The target was UPF0291 protein Teth39_0326 from Thermoanaerobacter pseudethanolicus: MITREMIDRINFLYHKSQTEGLTEEEKEEQKRLRQEYVKEIKERVRRELESIKYANNSCEHCGHDHHHHHHHHRH

The starting antibody Fv, numbered sequentially along each chain, was: VH: EVTLKESGPALVKPTQTLTLTCTFSGFSLSTDDHEVGWIRQPPGKALEWLANIDYNDRKLYNPSLKNRLTISKDTSKNQVVLTMTNMDPVDTATYYCARFLDLIILVWGQGTMVTVSS VL: DIQMTQSPSSLSASVGDRVTITCLASLDVQNKLAWYQQKPGKAPKLLIYAAKLLFSGVPSRFSGSGSGTDYTLTISSLQPEDFATYYCQQGVGGTITFGGGTKVEIK

Modelled complex:
Amino acid sequence: MITREMIDRINFLYHKSQTEGLTEEEKEEQKRLRQEYVKEIKERVRRELESIKYANNSCEHCGHDHHHHHHHHRH
Amino acid sequence: EVTLKESGPALVKPTQTLTLTCTFSGFSLSTDDHEVGWIRQPPGKALEWLANIDYNDRKLYNPSLKNRLTISKDTSKNQVVLTMTNMDPVDTATYYCARFLDLIILVWGQGTMVTVSS
Amino acid sequence: DIQMTQSPSSLSASVGDRVTITCLASLDVQNKLAWYQQKPGKAPKLLIYAAKLLFSGVPSRFSGSGSGTDYTLTISSLQPEDFATYYCQQGVGGTITFGGGTKVEIK
Repeated sequence: MITREMIDRINFLYHKSQTEGLTEEEKEEQKRLRQEYVKEIKERVRRELESIKYANNSCEHCGHDHHHHHHHHRH
Repeated sequence: EVTLKESGPALVKPTQTLTLTCTFSGFSLSTDDHEVGWIRQPPGKALEWLANIDYNDRKLYNPSLKNRLTISKDTSKNQVVLTMTNMDPVDTATYYCARFLDLIILVWGQGTMVTVSS
Repeated sequence: DIQMTQSPSSLSASVGDRVTITCLASLDVQNKLAWYQQKPGKAPKLLIYAAKLLFSGVPSRFSGSGSGTDYTLTISSLQPEDFATYYCQQGVGGTITFGGGTKVEIK
């Protein structure tokens, strides 16, 4: 899960790596967090699209069965 | 469906303060871990990021502009407001609000043109 | 502050051509790089995020590559709808900067 805490730690390690350098433990942490970030951001982007498509699909029957409100391409 | 729409004045005089409102739908800043932010584009020029705000009221500003910018939200109205002080003709641009995931810009509003002139 | 240099600033190409656009960062951006497409009078839209991940609904003829400071957007077979301006964007370290854009025009 992408959290603000995870993002803040990634940003902190990035800035430290560009100024002071990282300890070996911090380099390993950075590698882990970057790999986790890519995995989580990819999953989150996929869920974003699925949520949009799912909302449209789940409302499809509501529009077809009602006389007063339909999706706007009603023929 | 996620949508965002910018509103505010089309014309501002130099030295005045610009206030822009982004009204969005299809998500909430009270229960989601998304961000809303602002980007501008002067006519014929590149994009420039301005500011972001997240569901925890954490704010990020473009460092070169941070003394002129204030971003805030009204979660109950699904609105984000940007204020930019001391407007100048070089600030003439199309202003976009957008939905961010981290610093990735997922959905853009249509934009609103703001002209700064006497 | 991370400077993003796009090249070329413009190019002319024909339908079916392979188009390559490059983005050079002044510091390592650790693959936190996105590509956007913008048509005249329209808002930009996302194509590529995390340097190489294709955003949903974007045609597979678009691809991103690179690492460190050097990144590339490739359109494998240019289509009529691909004539637009393309922007790279870095998001490392809590700030955003964009490249200057690359305008792709009909030859």

Nothing here was measured: the structures and the effects on binding are all a model's predictions.

## Mutant 1

We began with two heavy-chain swaps, glutamate 35 to tyrosine and arginine 58 to tryptophan. The old residues formed salt bridges with target Arg4 and Asp8, respectively. Predicted binding was about the same, so the start remained the running best. The pose shifted and both rings lay against Arg4, with Tyr35 adding a hydrogen bond, perhaps offsetting the lost bridges.

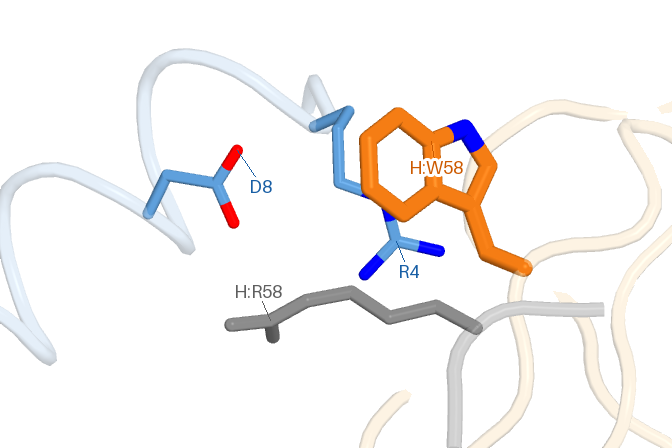
Heavy arginine 58 (gray) to tryptophan (orange), with target Arg4 and Asp8 (blue). In every panel, a dashed line is a polar contact in that particular model; the description keeps to bonds found in a majority of the models.

## Mutant 2

Next came light lysine 32 to arginine, where the lysine rested on target Tyr37. The swap was predicted to leave binding essentially unchanged and was set aside. Arginine gave up Tyr37 for a hydrogen bond to target Asn11, apparently an even trade.

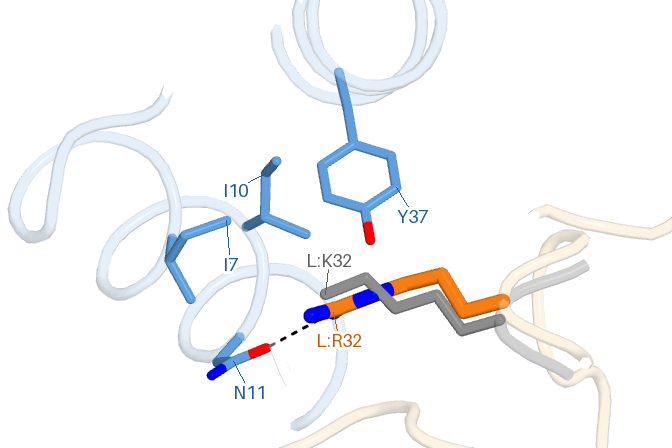
Light lysine 32 to arginine, near target Asn11 and Tyr37.

## Mutant 3

This mutant changed heavy aspartate 33 to glutamate and heavy aspartate 102 to methionine. Asp33 paired with target Arg44, while Asp102 touched target Ile7 and hydrogen-bonded to Tyr37. Predicted binding was far weaker. Glu33 kept the salt bridge, but Met102 spread over more target residues and bonded to Tyr37 through backbone instead. Losing aspartate's hydrogen bond may have mattered, though neither swap was tested alone.

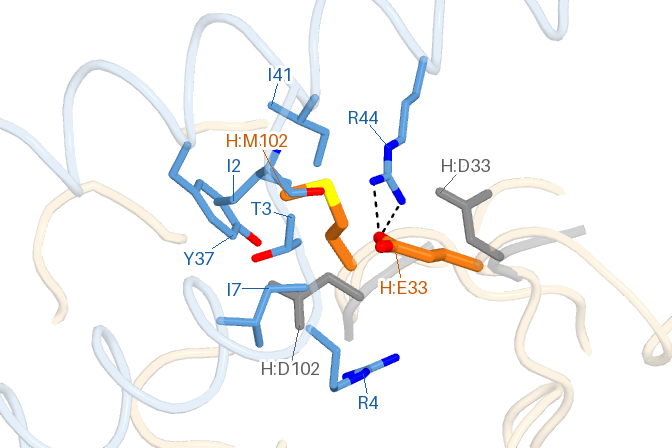
Heavy aspartate 33 to glutamate and aspartate 102 to methionine, near target Ile7, Tyr37 and Arg44.

## Mutant 4

Heavy histidine 34 to valine came with heavy arginine 58 to lysine. His34 grazed target Arg44, and Arg58 bridged to target Asp8. Predicted binding hardly moved, and neither swap was kept. Valine stayed peripheral and lysine preserved the bridge, which may explain the tolerance.

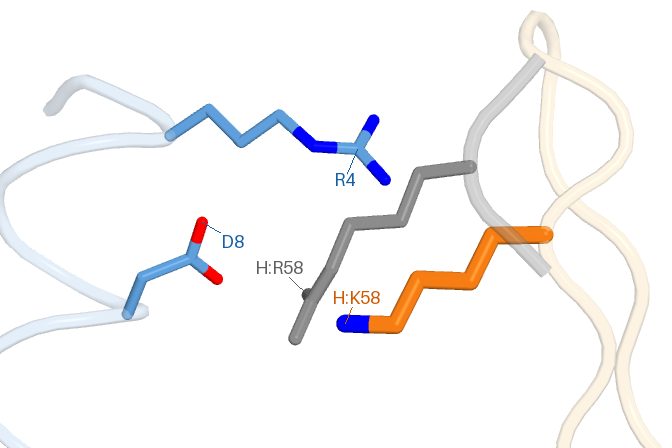
Heavy arginine 58 to lysine, with target Arg4 and Asp8.

## Mutant 5

Here the swaps were heavy glutamate 35 to alanine and light glycine 94 to asparagine. Glu35 paired with target Arg4, and Gly94 scarcely reached target Asn11. Together they were predicted to impair binding. Asn94 gained a hydrogen bond to Asn11, but Arg4 lost its bridges to both heavy Glu35 and heavy Asp54, plausibly the greater cost.

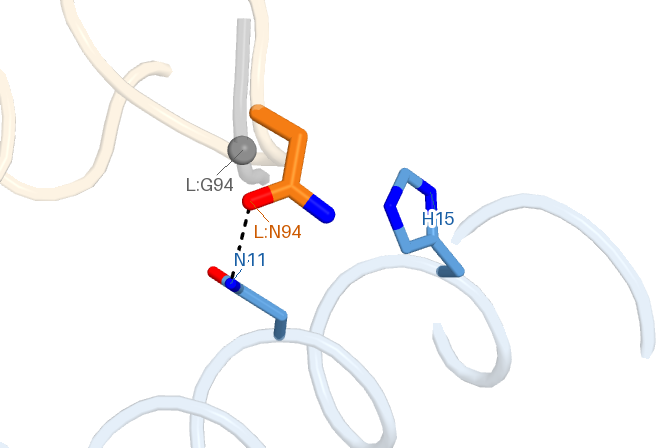
Light glycine 94 to asparagine, near target Asn11 and His15.

## Mutant 6

What about heavy glutamate 35 to glutamine alone, at that same bridge to target Arg4? The predicted stability of the complex was much the same, and the running best stood. Glutamine made no lasting target contact, suggesting that this bridge was dispensable.

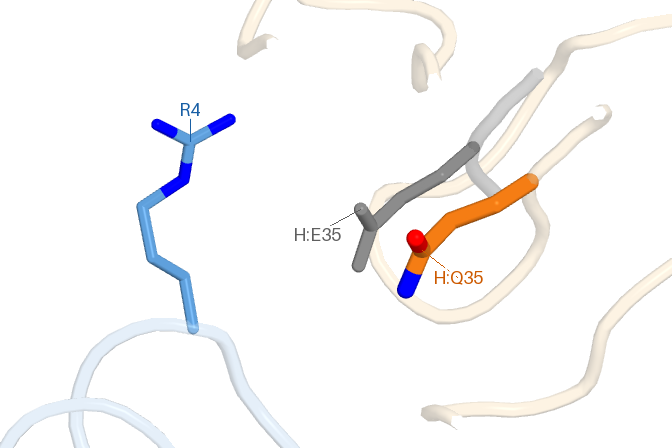
Heavy glutamate 35 to glutamine, with target Arg4.

## Mutant 7

On the light chain, leucine 27 to asparagine accompanied glycine 93 to asparagine. Leu27 brushed target Tyr14 and Gln18, and Gly93 made a backbone hydrogen bond to target His15. The pair was predicted to weaken binding. Asn27 bonded to Gln18 and Asn93 leaned on Tyr14, but the His15 bond disappeared, possibly because it needed glycine's flexibility.

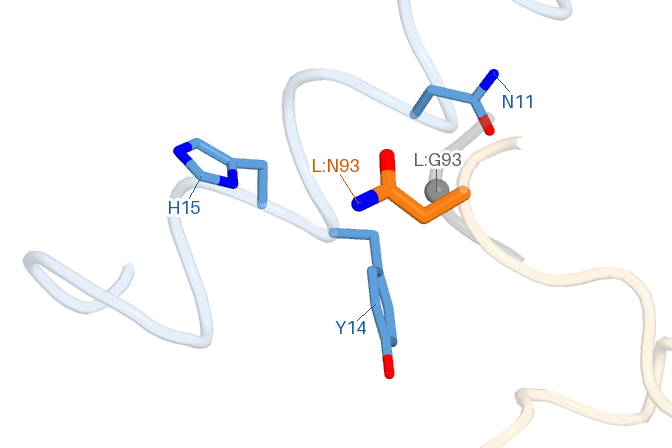
Light glycine 93 to asparagine, near target Asn11, Tyr14 and His15.

## Mutant 8

Heavy arginine 58 to lysine returned by itself. The arginine lay against target Arg4 while pairing with target Asp8. Predicted binding stayed about level, so arginine remained. Lysine kept both the Asp8 bridge and the like charge near Arg4, making it a seemingly equivalent substitute.

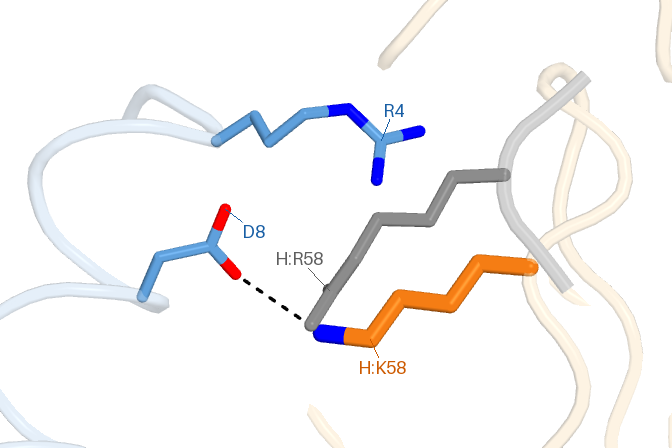
Heavy arginine 58 to lysine, beside target Arg4 and Asp8.

## Mutant 9

We then had heavy histidine 34 to threonine and light leucine 27 to glutamate. Both old residues made only glancing contacts, His34 with target Arg44 and Leu27 with target Tyr14 and Gln18. This was predicted to destabilize the complex. Thr34 remained marginal and Glu27 gained a hydrogen bond to Tyr14, so the local contacts offered no explanation.

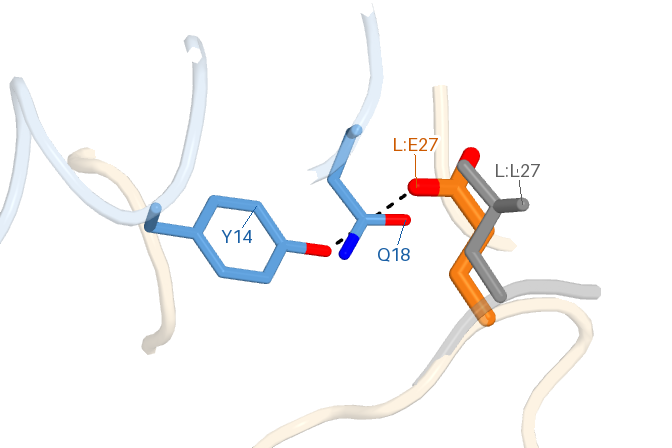
Light leucine 27 to glutamate, near target Tyr14 and Gln18.

## Mutant 10

Heavy aspartate 102 to glutamate was paired with light glutamine 30 to glutamate. Asp102 sat against target Ile7 and Tyr37, and Gln30 against target Tyr14 and Arg34. The swaps were predicted to impair binding severely. No reliable pose emerged, so we could not tell whether the extra length or the extra charge was responsible.

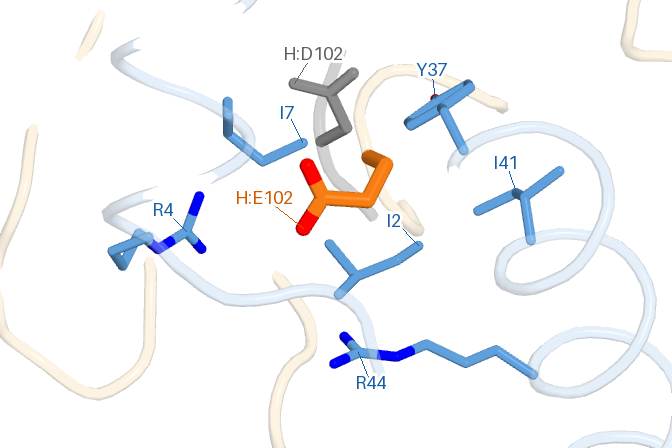
Heavy aspartate 102 to glutamate, with target Ile7 and Tyr37.

## Mutant 11

Now light leucine 27 to glutamate stood alone, where leucine skimmed target Tyr14 and Gln18. Predicted binding was weaker, so this swap could have accounted for mutant 9. The Tyr14 hydrogen bond reappeared, but perhaps did not repay the cost of drawing a charge partly out of water.

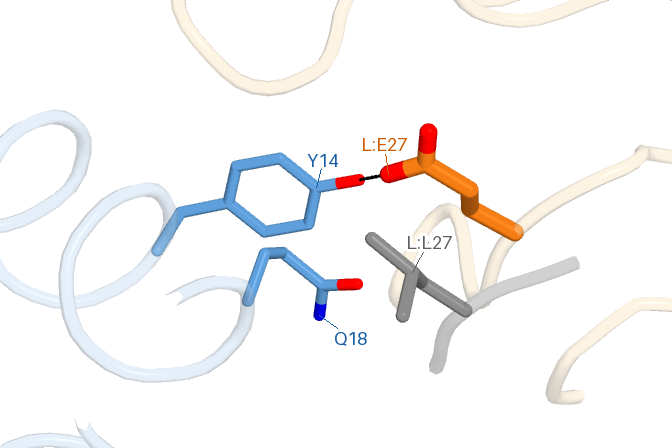
Light leucine 27 to glutamate, beside target Tyr14 and Gln18.

## Mutant 12

Two light-chain swaps followed, tyrosine 49 to tryptophan and glycine 94 to threonine. Tyr49, in the framework, covered target Lys42 and Val45, while Gly94 just reached target Asn11. Predicted binding was much weaker, and the binder could not be placed with confidence. Added bulk at either site might have caused crowding.

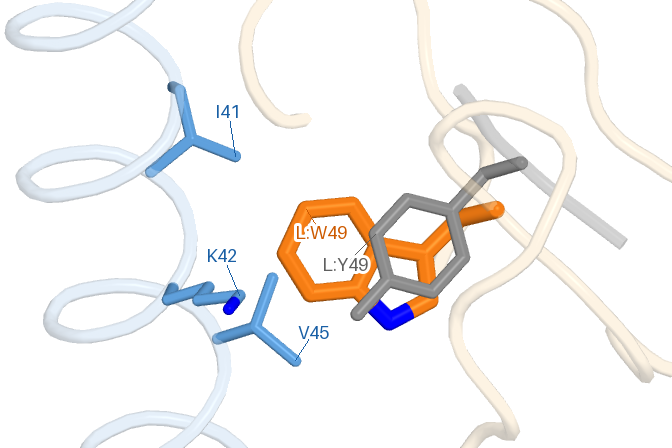
Light tyrosine 49 to tryptophan, with target Ile41, Lys42 and Val45.

## Mutant 13

Light valine 92 to isoleucine lengthened a side chain resting on target Tyr14. It made little difference to predicted binding and was not carried forward. Isoleucine met the same ring, and its extra carbon apparently added little.

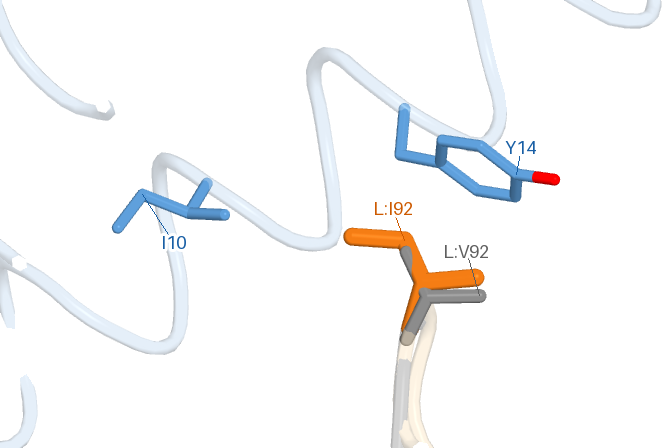
Light valine 92 to isoleucine, near target Ile10 and Tyr14.

## Mutant 14

This mutant combined heavy tyrosine 55 to tryptophan with light phenylalanine 55 to leucine. The tyrosine had no consistent target partner, and the phenylalanine touched target Val45. The pair was predicted to improve binding slightly and became the running best. Tryptophan still lacked a steady contact, while leucine took over target Leu49 from light Ser56. That greasier pairing may have helped, though the swaps were never separated.

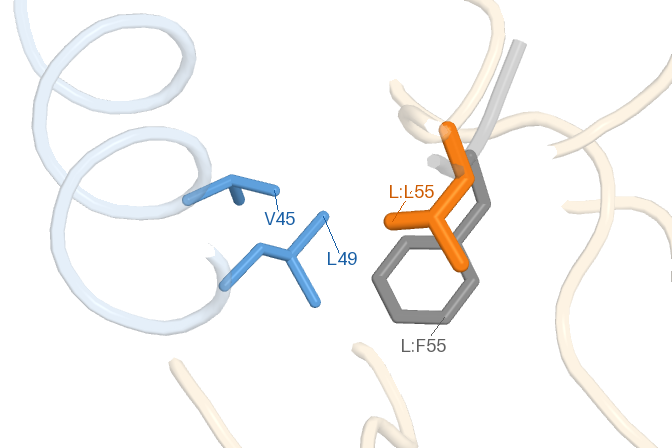
Light phenylalanine 55 to leucine, with target Val45 and Leu49.

## Mutant 15

On that background came heavy aspartate 33 to leucine, replacing the CDR-H1 residue that formed a salt bridge with target Arg44. The swap was predicted to strengthen binding, giving a new running best. Leucine nestled among target Ile2, Arg4, Ile7 and Arg44. Heavy Trp55 now reached Arg4, and heavy Asp32 gained a backbone hydrogen bond to Arg44. Arginines have long hydrocarbon stems, and with the two isoleucines these probably formed a pocket better suited to a nonpolar side chain than to an acid.

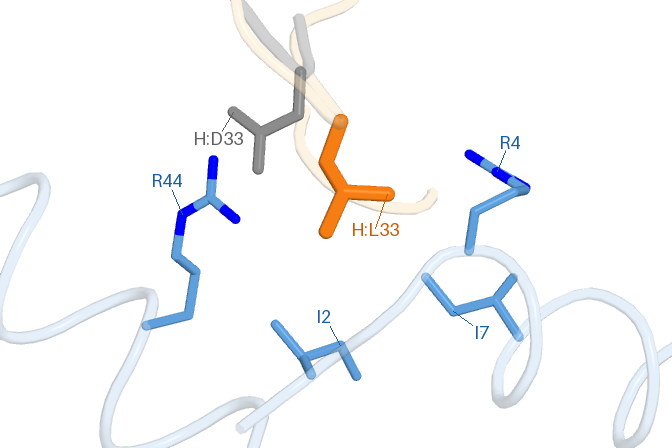
Heavy aspartate 33 to leucine, among target Ile2, Arg4, Ile7 and Arg44.

## Mutant 16

Next were heavy aspartate 32 to tyrosine and light lysine 32 to tryptophan. The aspartate made that backbone bond to target Arg44, and the lysine lay on target Tyr37. They were predicted to destabilize the complex greatly. Tyrosine bonded to the target backbone from Ile2 to Arg4, and tryptophan touched target Tyr37 and Ile41. But heavy Leu33 lost Arg4 and Ile7, so the larger rings may have disturbed its seating.

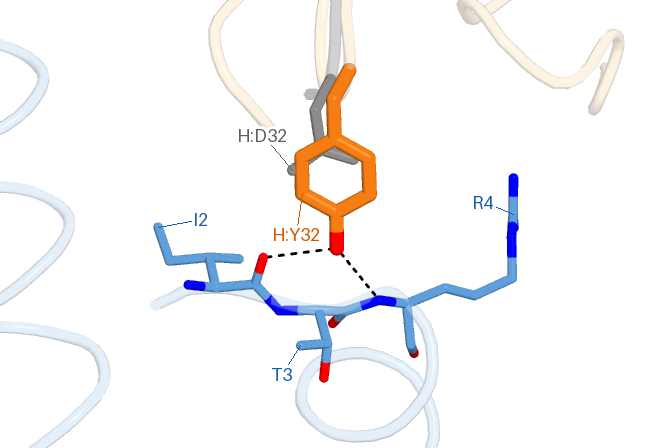
Heavy aspartate 32 to tyrosine, near target Ile2, Thr3 and Arg4, with the old binder overlaid on the new pose.

## Mutant 17

Heavy asparagine 56 to aspartate came with light lysine 32 to arginine. Asn56 had no regular target contact, and Lys32 rested on target Tyr37. Predicted binding was slightly stronger, and both swaps entered the running best. Asp56 formed a salt bridge with target Arg4, while Arg32 bonded to target Asn11 and this time kept Tyr37. The neutral result of mutant 2 hinted that the aspartate mattered, but the background had changed, so either could have contributed.

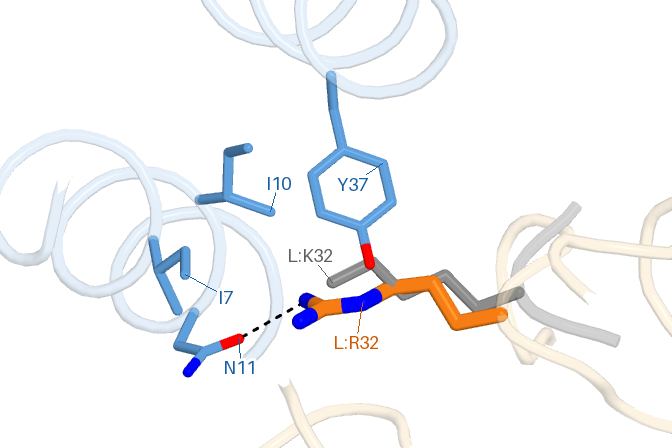
Light lysine 32 to arginine, with target Ile7, Ile10, Asn11 and Tyr37.

## Mutant 18

The heavy chain then took aspartate 56 to tyrosine and leucine 101 to glutamine. Asp56 paired with target Arg4, and Leu101 lay across target Ile41 and Arg44. These swaps were predicted to weaken binding sharply and were dropped. Tyr56 touched Arg4 without a salt bridge, while Gln101 hydrogen-bonded to Arg44 but left Ile41. Losing the charge pair, the hydrophobic contact or both likely contributed.

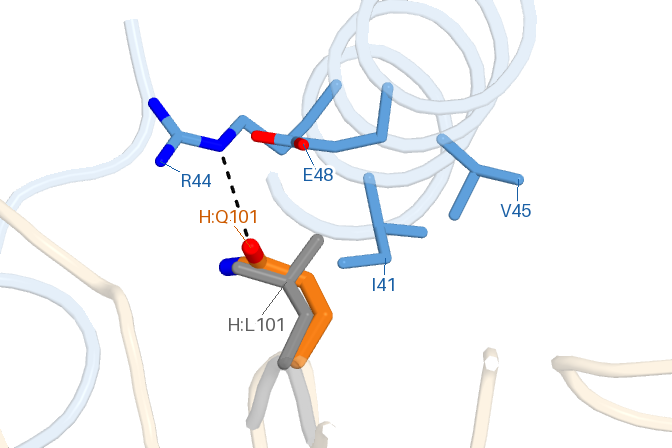
Heavy leucine 101 to glutamine, near target Ile41 and Arg44.

## What the predictions favored

The overall best was mutant 17: VH: EVTLKESGPALVKPTQTLTLTCTFSGFSLSTDLHEVGWIRQPPGKALEWLANIDWDDRKLYNPSLKNRLTISKDTSKNQVVLTMTNMDPVDTATYYCARFLDLIILVWGQGTMVTVSS VL: DIQMTQSPSSLSASVGDRVTITCLASLDVQNRLAWYQQKPGKAPKLLIYAAKLLLSGVPSRFSGSGSGTDYTLTISSLQPEDFATYYCQQGVGGTITFGGGTKVEIK

Its heavy chain carried aspartate 33 to leucine, tyrosine 55 to tryptophan and asparagine 56 to aspartate. Its light chain carried lysine 32 to arginine and phenylalanine 55 to leucine. Predicted binding was far stronger than at the start.

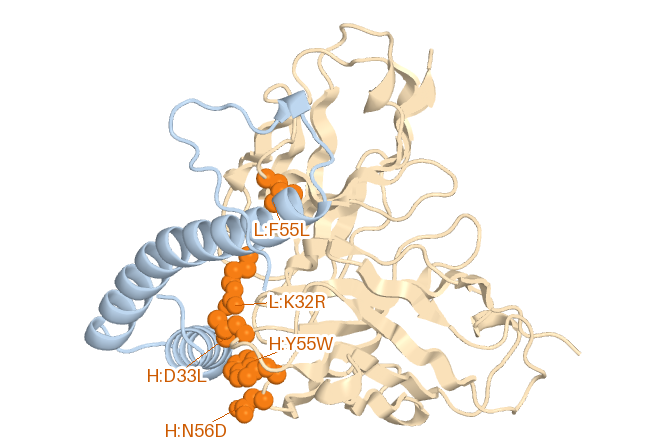
The whole final complex, with the target pale blue, the binder pale orange and the changed side chains as orange spheres.

So what did this target want? The predictions favored nonpolar side chains along its helices: heavy Leu33 by target Ile2 and Ile7, heavy Leu101 and Ile104 on target Ile41, the ring of light Tyr49 on target Val45, and light Leu55 on target Leu49. Of these, only Leu33 was tested alone.

Around them, the predictions favored matched charges and hydrogen bonds. Heavy Asp54 and Asp56 faced target Arg4, a positive residue at heavy 58 faced target Asp8, and heavy Arg99 faced target Glu48. Heavy Asp102 bonded to target Tyr37, light Arg32 to target Asn11, and light Gly93 to target His15.

The clearest thing to avoid was glutamate at light 27. Paired swaps also cautioned against lengthening heavy Asp102, making heavy Leu101 polar, replacing light Gly93 or Gly94, and adding aromatic bulk at light 49 or at position 32 of either chain.